# Designing a helical minibinder for an acidic surface of shikimate kinase

A surface rich in carboxylates poses a difficult problem for a binder, because charged groups are well solvated and can be covered only at the cost of their contacts with water. The site studied here, on shikimate kinase from Candidatus Kaiserbacteria bacterium, was such a surface: largely helical, with basic residues among the acids and few hydrophobic side chains.

Target sequence: MANLTLIGMAGAGKSHVGRRLAERLGYEFLDIDTYLENQYGKELEKIVEELGDERFIDVEGKAIIEATNGRDAHVFSPGGSSVYEPEAMDHLGKISRIVYLRVPFETIQKRIGDSPERMGRIIGIKGQSFRELYDKRAVLYEKYAHHVVDIGEDAEATLKKIFGFLDMEEAAHA

Starting binder, 63 residues: MTPEEALEKAQQRWRARKARYYEIYELVKEGKYTGPVSLEEAKRLYDEASAEFDRAFEEYQAQ

Predicted starting complex, target first:
């Protein structure tokens, strides 16, 4: 029973798609942000504020490995900055199929760009423009992803694309 | 040494150990690593520095 991992920018709909995907497969859904909140007894926003970006990335990478090790039949949803930790991403690639939920820059900017609070919570935003961050992250998401799915407005269409990839992989190994 | 100074020192050490670990990590993945410190030892030093940083942070917050 292969695990699945959904990666992508904040605002891509990873949790929404991930829960529905897990439901359809009869899998468990594990949100790494929730795992961290449970460990710290605090909301993620507060954890990031207290640790700062650099330390949070480190803690997130370790949490990914700890939370996912030995699990099967899961859909994992790590945070958007997880791609900054190569060991965690290599681990996820070994234990799951990684799917990049890709949303165009203009769409993400529209969802986030009107909120200074949301923009300020993006890990690694300091010292660069949002376009620069998006472009750099897109390279990393594509590097680690086994599959890229361009997100439309319809979650069912997204799920259909994902099941299409899974069916093709199963047929190729038969 | 003040808790603030201890935190800064621990953070600098942690950054160095993390950077060194990932340098070795990537070279081992590529089959190019020939240095004297094993990947396992580099990880142990990184984890040790992480623990020291965590302790320094807790002491700083407690003042």

All structures and outcomes below were computed, and no affinity was measured. In the starting model, the binder's first helix ran from target E54, R55 and D58 to target E85, P86, E87 and D90, while its second helix met target R55, D58, K62 and E87. Each trial was made from, and compared with, the best design so far, termed the parent.

Trial 1. Scoring placed Y25W+F57Y below the parent. Binder W25 still lay against target P86 and E87 but had only a packing contact with D90, where tyrosine had formed a hydrogen bond. Binder Y57 gained a hydrogen bond to the backbone of target E50. The lost bond may have mattered more, although neither mutation was tested alone.

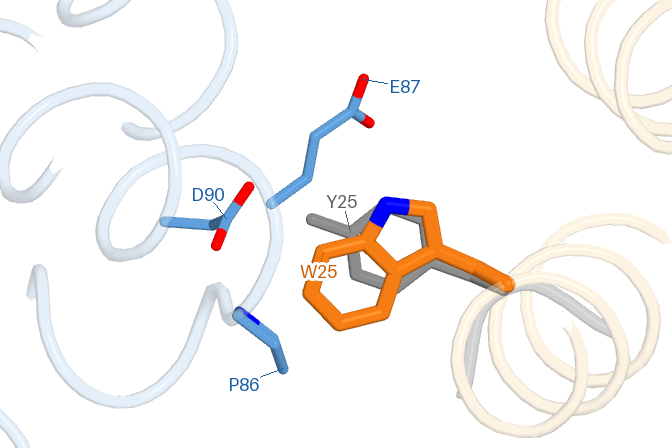
Y25W is shown beside target P86, E87 and D90, with the old side chain gray, the new one orange and target residues blue. Throughout, dashed lines are the polar contacts of just the one model drawn; the discussion ignores those that don't recur across predictions.

Trial 2. On this prediction, Y22W would make binding much weaker. Binder Y22 had hydrogen-bonded to target loop residue E85 and rested against P86 and E87, whereas the variant could not be placed reliably. The larger indole probably could not reproduce that fit.

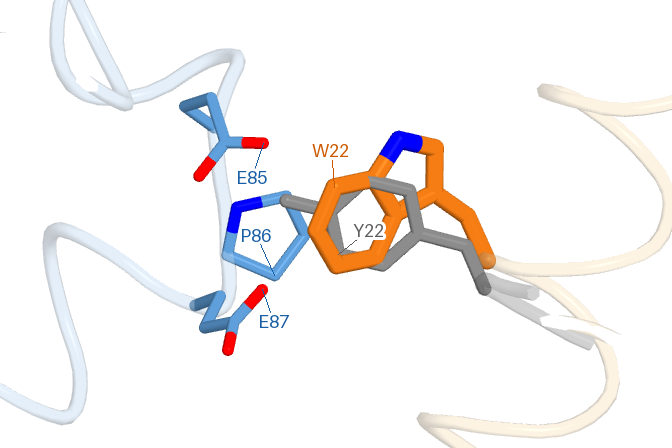
Y22W is shown with target E85, P86 and E87.

Trial 3. Introducing W14E+Y22W greatly lowered predicted affinity. No dependable complex emerged. The ring of binder W14, which had covered target E54, R55 and D58, was gone, but Y22W alone had already sufficed for such a result.

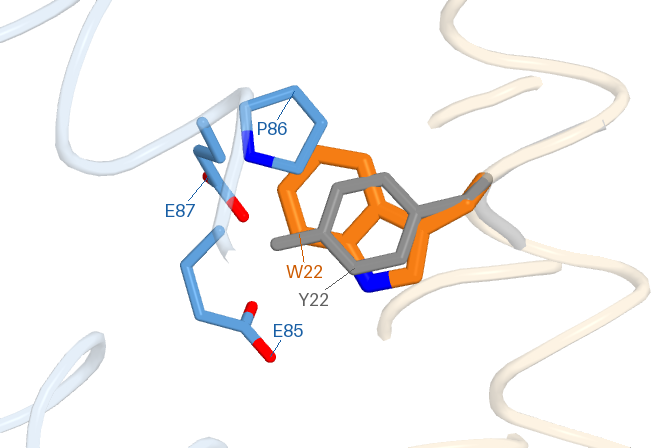
Y22W is overlaid on the parent's pose, near target E85, P86 and E87.

Trial 4. With Y22F+F57Y, binding was expected to weaken sharply. The binder's position became uncertain. Since a variant carrying F57Y had remained docked in trial 1, suspicion fell on the missing hydroxyl that had linked binder Y22 to target E85, though Y22F was not isolated.

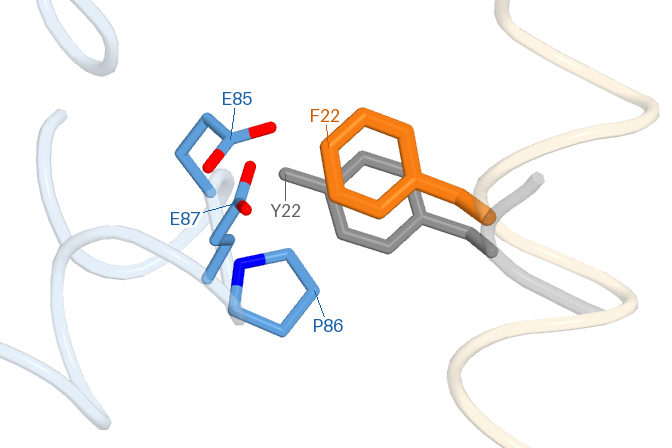
Y22F is shown with target E85, P86 and E87.

Trial 5. The computed consequence of W14Y+K18Q was a large loss in binding. The pair shrank the ring lying on target E54, R55 and D58 and removed the charge through which binder K18 had bridged target D58 and E85. No reliable arrangement was found, and either change could have been responsible.

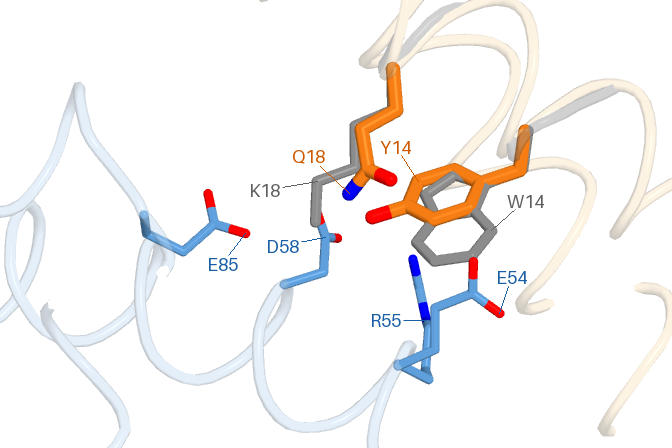
W14Y+K18Q is overlaid on the parent's pose, near target E54, R55, D58 and E85.

Trial 6. The calculation ranked F53W above the parent. On the binder's second helix, phenylalanine had packed against target R55; tryptophan kept this contact and also reached target L51. The broader ring plausibly covered some of the site's scarce nonpolar surface. F53W was carried forward.

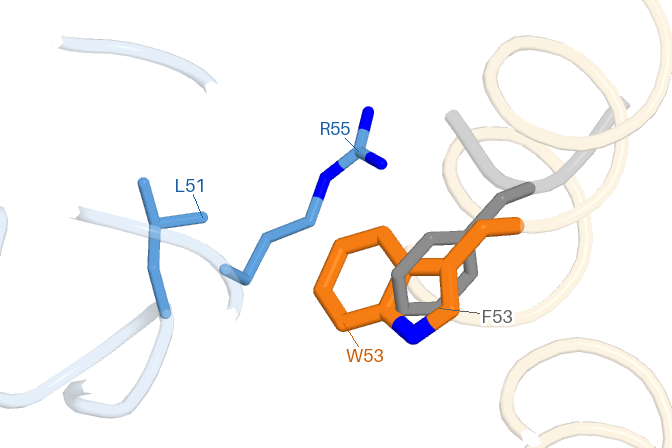
F53W is shown with target L51 and R55.

Trial 7. According to the model, W53A+D54E would make binding far weaker. Alanine made no lasting contact with the target, and binder S50 lost a hydrogen bond to target R55. The new binder glutamate preserved the salt bridge to that arginine, so the lost packing on target L51 and R55 was the likelier, though unproven, cause.

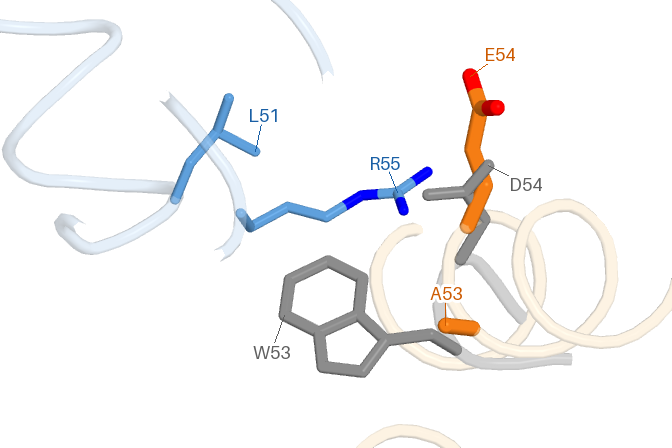
W53A+D54E is shown with target L51 and R55.

Trial 8. Introducing E26L+K29R raised predicted affinity. Binder E26 had only grazed target P86, whereas leucine settled against it, a nonpolar match for the proline ring. Binder R29 retained the salt bridge to target D90 and added packing there. Binder Y25 and Y46 also gained packing against target D90 and K62, respectively. Both mutations entered the parent, their separate contributions unresolved.

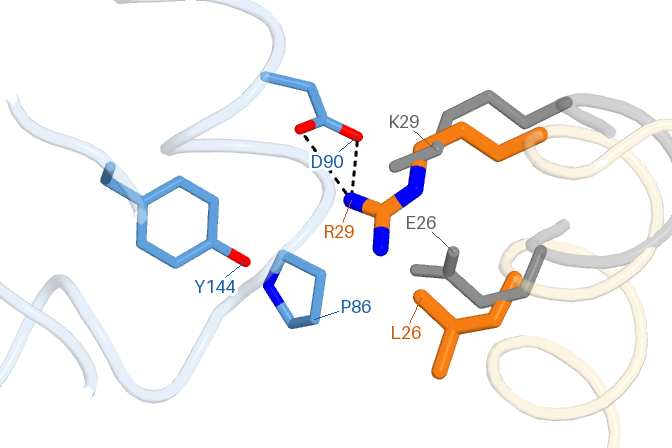
E26L+K29R is shown with target P86, D90 and Y144.

Trial 9. With F57W, binding was expected to weaken. Binder F57 had contacted target E50 and L51, but tryptophan kept only E50. Although binder Y22 gained packing against target E85, this apparently did not repay the lost leucine contact.

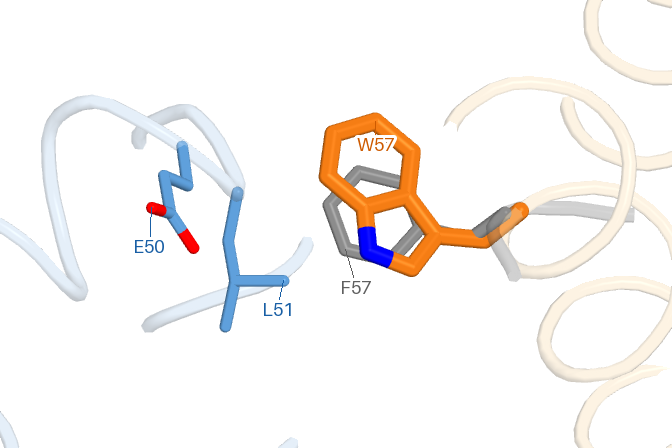
F57W is shown with target E50 and L51.

Trial 10. For W14D, the modelled effect on complex formation was a large loss. The binder had no well-defined position. Aspartate removed the broad ring from target E54, R55 and D58 and would have set a negative charge beside two acids, so lost packing and repulsion may both have contributed.

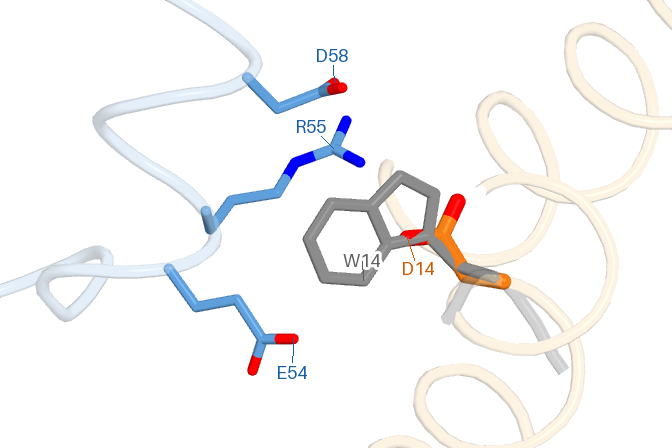
W14D is overlaid on the parent's pose, near target E54, R55 and D58.

Trial 11. Scoring put W14Y+S50W far below the parent. No trustworthy docking was obtained. Binder S50 had hydrogen-bonded to target R55 and K62, where tryptophan may have been too bulky. As in trial 5, the effect of the smaller ring at binder position 14 could not be separated.

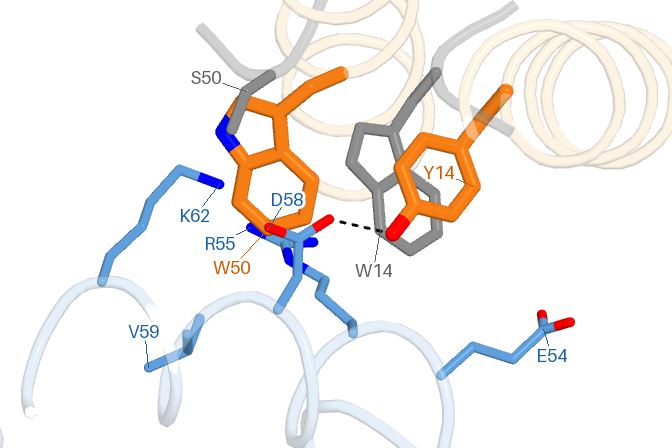
W14Y+S50W is shown with target E54, R55, D58, V59 and K62.

Trial 12. On this prediction, K43R+Y46R would make binding stronger. Binder K43 had scarcely reached target E87 in the parent, whereas both arginines formed salt bridges with it. Binder Q11 gained a hydrogen bond to target E54, and binder Y22 gained packing against target E85. Together these gains seemingly outweighed the loss of the Y46 contacts with target D58 and the new positive charge near target K62. Both mutations were retained.

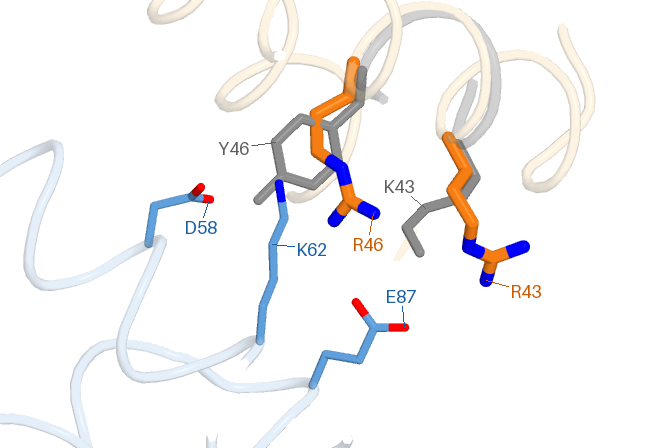
K43R+Y46R is shown with target D58, K62 and E87.

Trial 13. Introducing Y21H lowered computed affinity. Histidine kept the hydrogen bond to target E87 but lost tyrosine's packing there. Binder Q11 and Y22 also lost their contacts with target E54 and E85, respectively. New salt bridges, from binder R46 to target D58 and binder D47 to target K62, evidently did not compensate, suggesting that the larger ring helped seat the first helix.

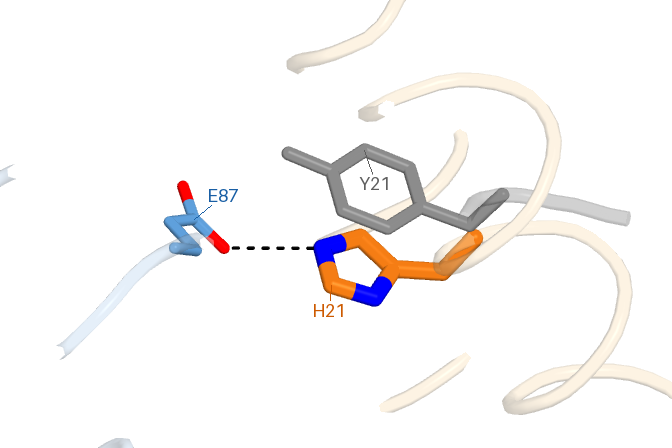
Y21H is shown with target E87.

Trial 14. With W14E+W53D, binding was predicted to weaken greatly. The model offered no credible complex. Carboxylates replaced two rings that had together covered target L51, E54, R55 and D58, probably a poor exchange on an already acidic surface.

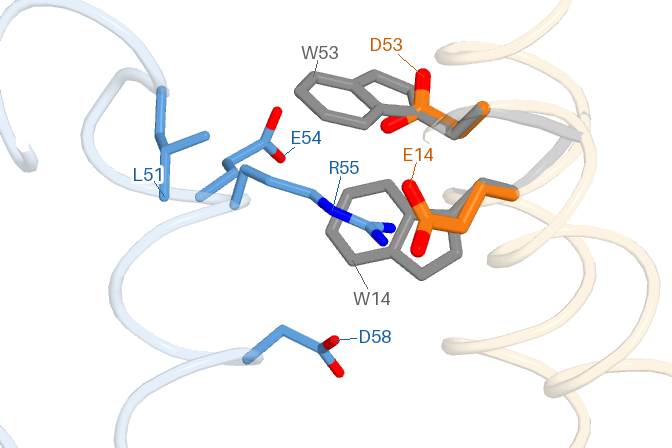
W14E+W53D is overlaid on the parent's pose, near target L51, E54, R55 and D58.

Trial 15. The predicted consequence of W14E alone was a large loss in binding. As with aspartate, the binder could not be positioned with confidence. The longer acid appeared equally unable to replace the indole across target E54, R55 and D58.

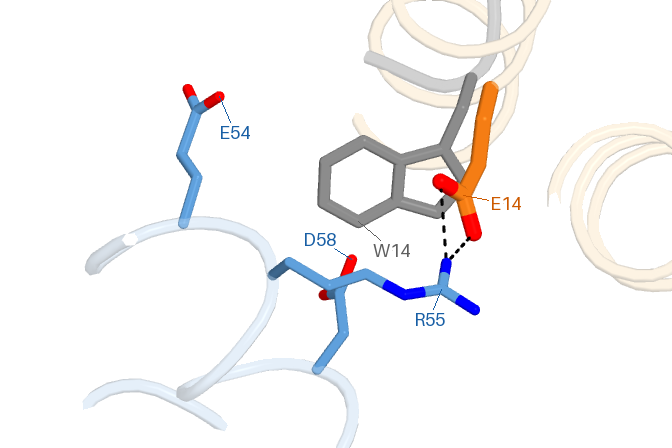
W14E is shown with target E54, R55 and D58.

Trial 16. The calculation placed Q11N+Y22E far below the parent. The binder adopted a different pose, in which its E22 met target G93 and hydrogen-bonded to H146, away from tyrosine's former partners E85, P86 and E87. Binder N11 lacked glutamine's bond to target E54. Repulsion of the new glutamate by the acidic patch was a plausible cause, but was not tested separately.

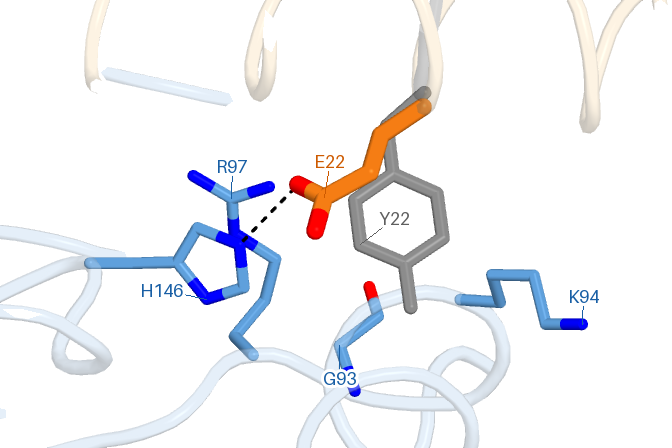
Y22E is shown near target G93, K94, R97 and H146, with the parent overlaid on the variant's pose.

Trial 17. As modelled, Y25N would make binding much weaker. Binder Y25 had covered target P86 and E87 while hydrogen-bonding to D90, and the variant had no reliable placement. Asparagine was probably too short for both roles; tryptophan, in trial 1, had at least preserved the packing.

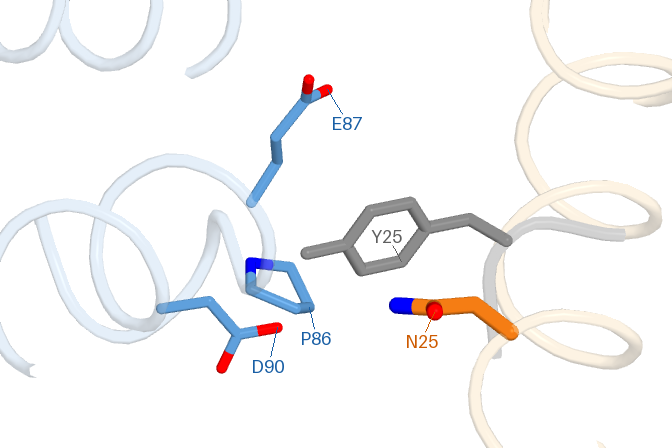
Y25N is shown with target P86, E87 and D90.

Trial 18. Introducing K18Q+R29K sharply lowered predicted affinity. The binder docked differently: its Q18 packed against target F29 and bonded to that residue's backbone, in place of lysine's salt bridges to target D58 and E85. Binder K29 no longer reached target D90. Because lysine had formed that bridge in earlier parents, the lost charge at binder position 18 was the stronger suspect.

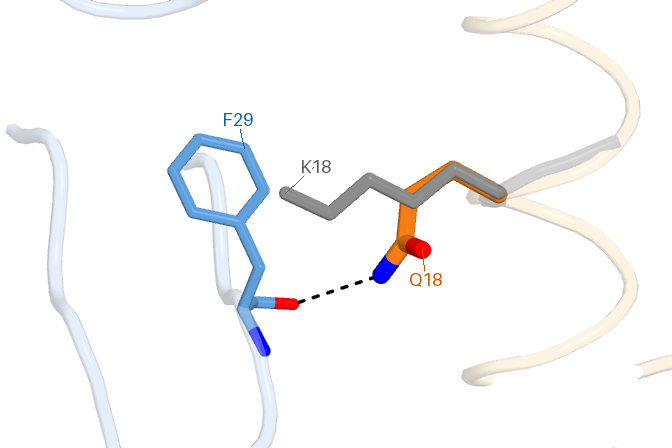
K18Q is shown near target F29, with the parent overlaid on the variant's pose.

Trial 19. With R15E+R46L, binding was expected to weaken severely. No convincing complex was obtained. Binder R15 and R46 had formed salt bridges with target E54 and E87, respectively. Reversing one charge and removing the other presumably spoiled the electrostatic match, in unknown proportions.

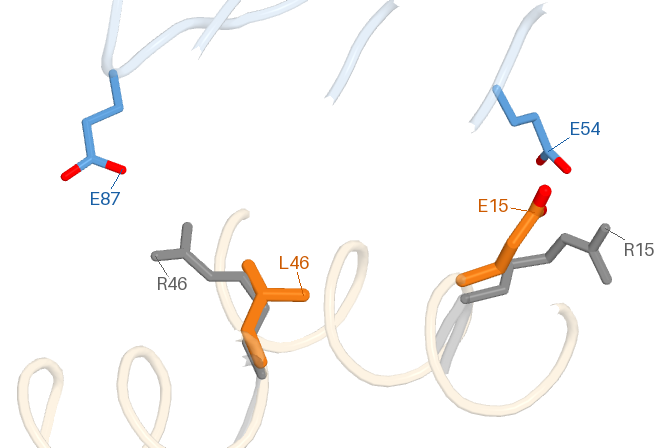
R15E+R46L is overlaid on the parent's pose, near target E54 and E87.

The best design arose in trial 12. It carried E26L+K29R+K43R+Y46R+F53W, ranked far above the start and had a confidently predicted interface.

Final sequence: MTPEEALEKAQQRWRARKARYYEIYLLVREGKYTGPVSLEEARRLRDEASAEWDRAFEEYQAQ

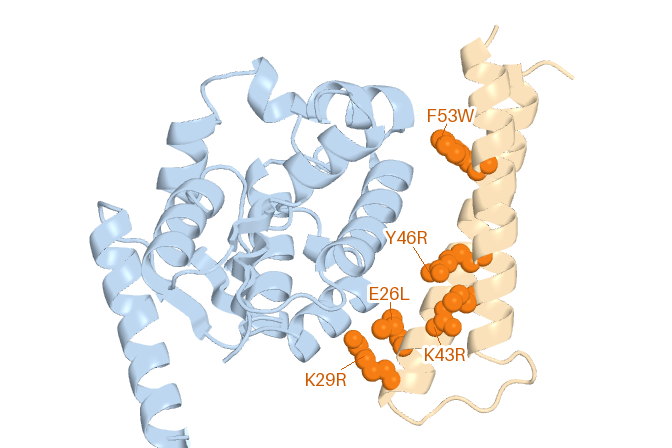
The final complex is shown with the target pale blue, the binder pale orange and the side chains that differ from the start as orange spheres.

Overall, the predictions favored aromatic packing surrounded by positive charge. On the binder's first helix, they favored tryptophan at 14 across target E54, R55 and D58, and tyrosines at 21, 22 and 25, which combined packing with hydrogen bonds to target E87, E85 and D90, respectively. On the second helix, tryptophan at 53 and phenylalanine at 57 were preferred, each reaching target L51.

Evidence from paired mutations supported leucine at binder position 26, against target P86, and basic binder residues facing the target's acids: R15 opposite E54, K18 opposite D58 and E85, R29 opposite D90, and R43 and R46 opposite E87. The predictions disfavored acids at binder position 14, smaller polar residues at 21 and 25, and variants that stripped positive charge or the ring at 53. Extra bulk was no general remedy, since tryptophan improved predicted binding at 53 but reduced it at 22 and 57.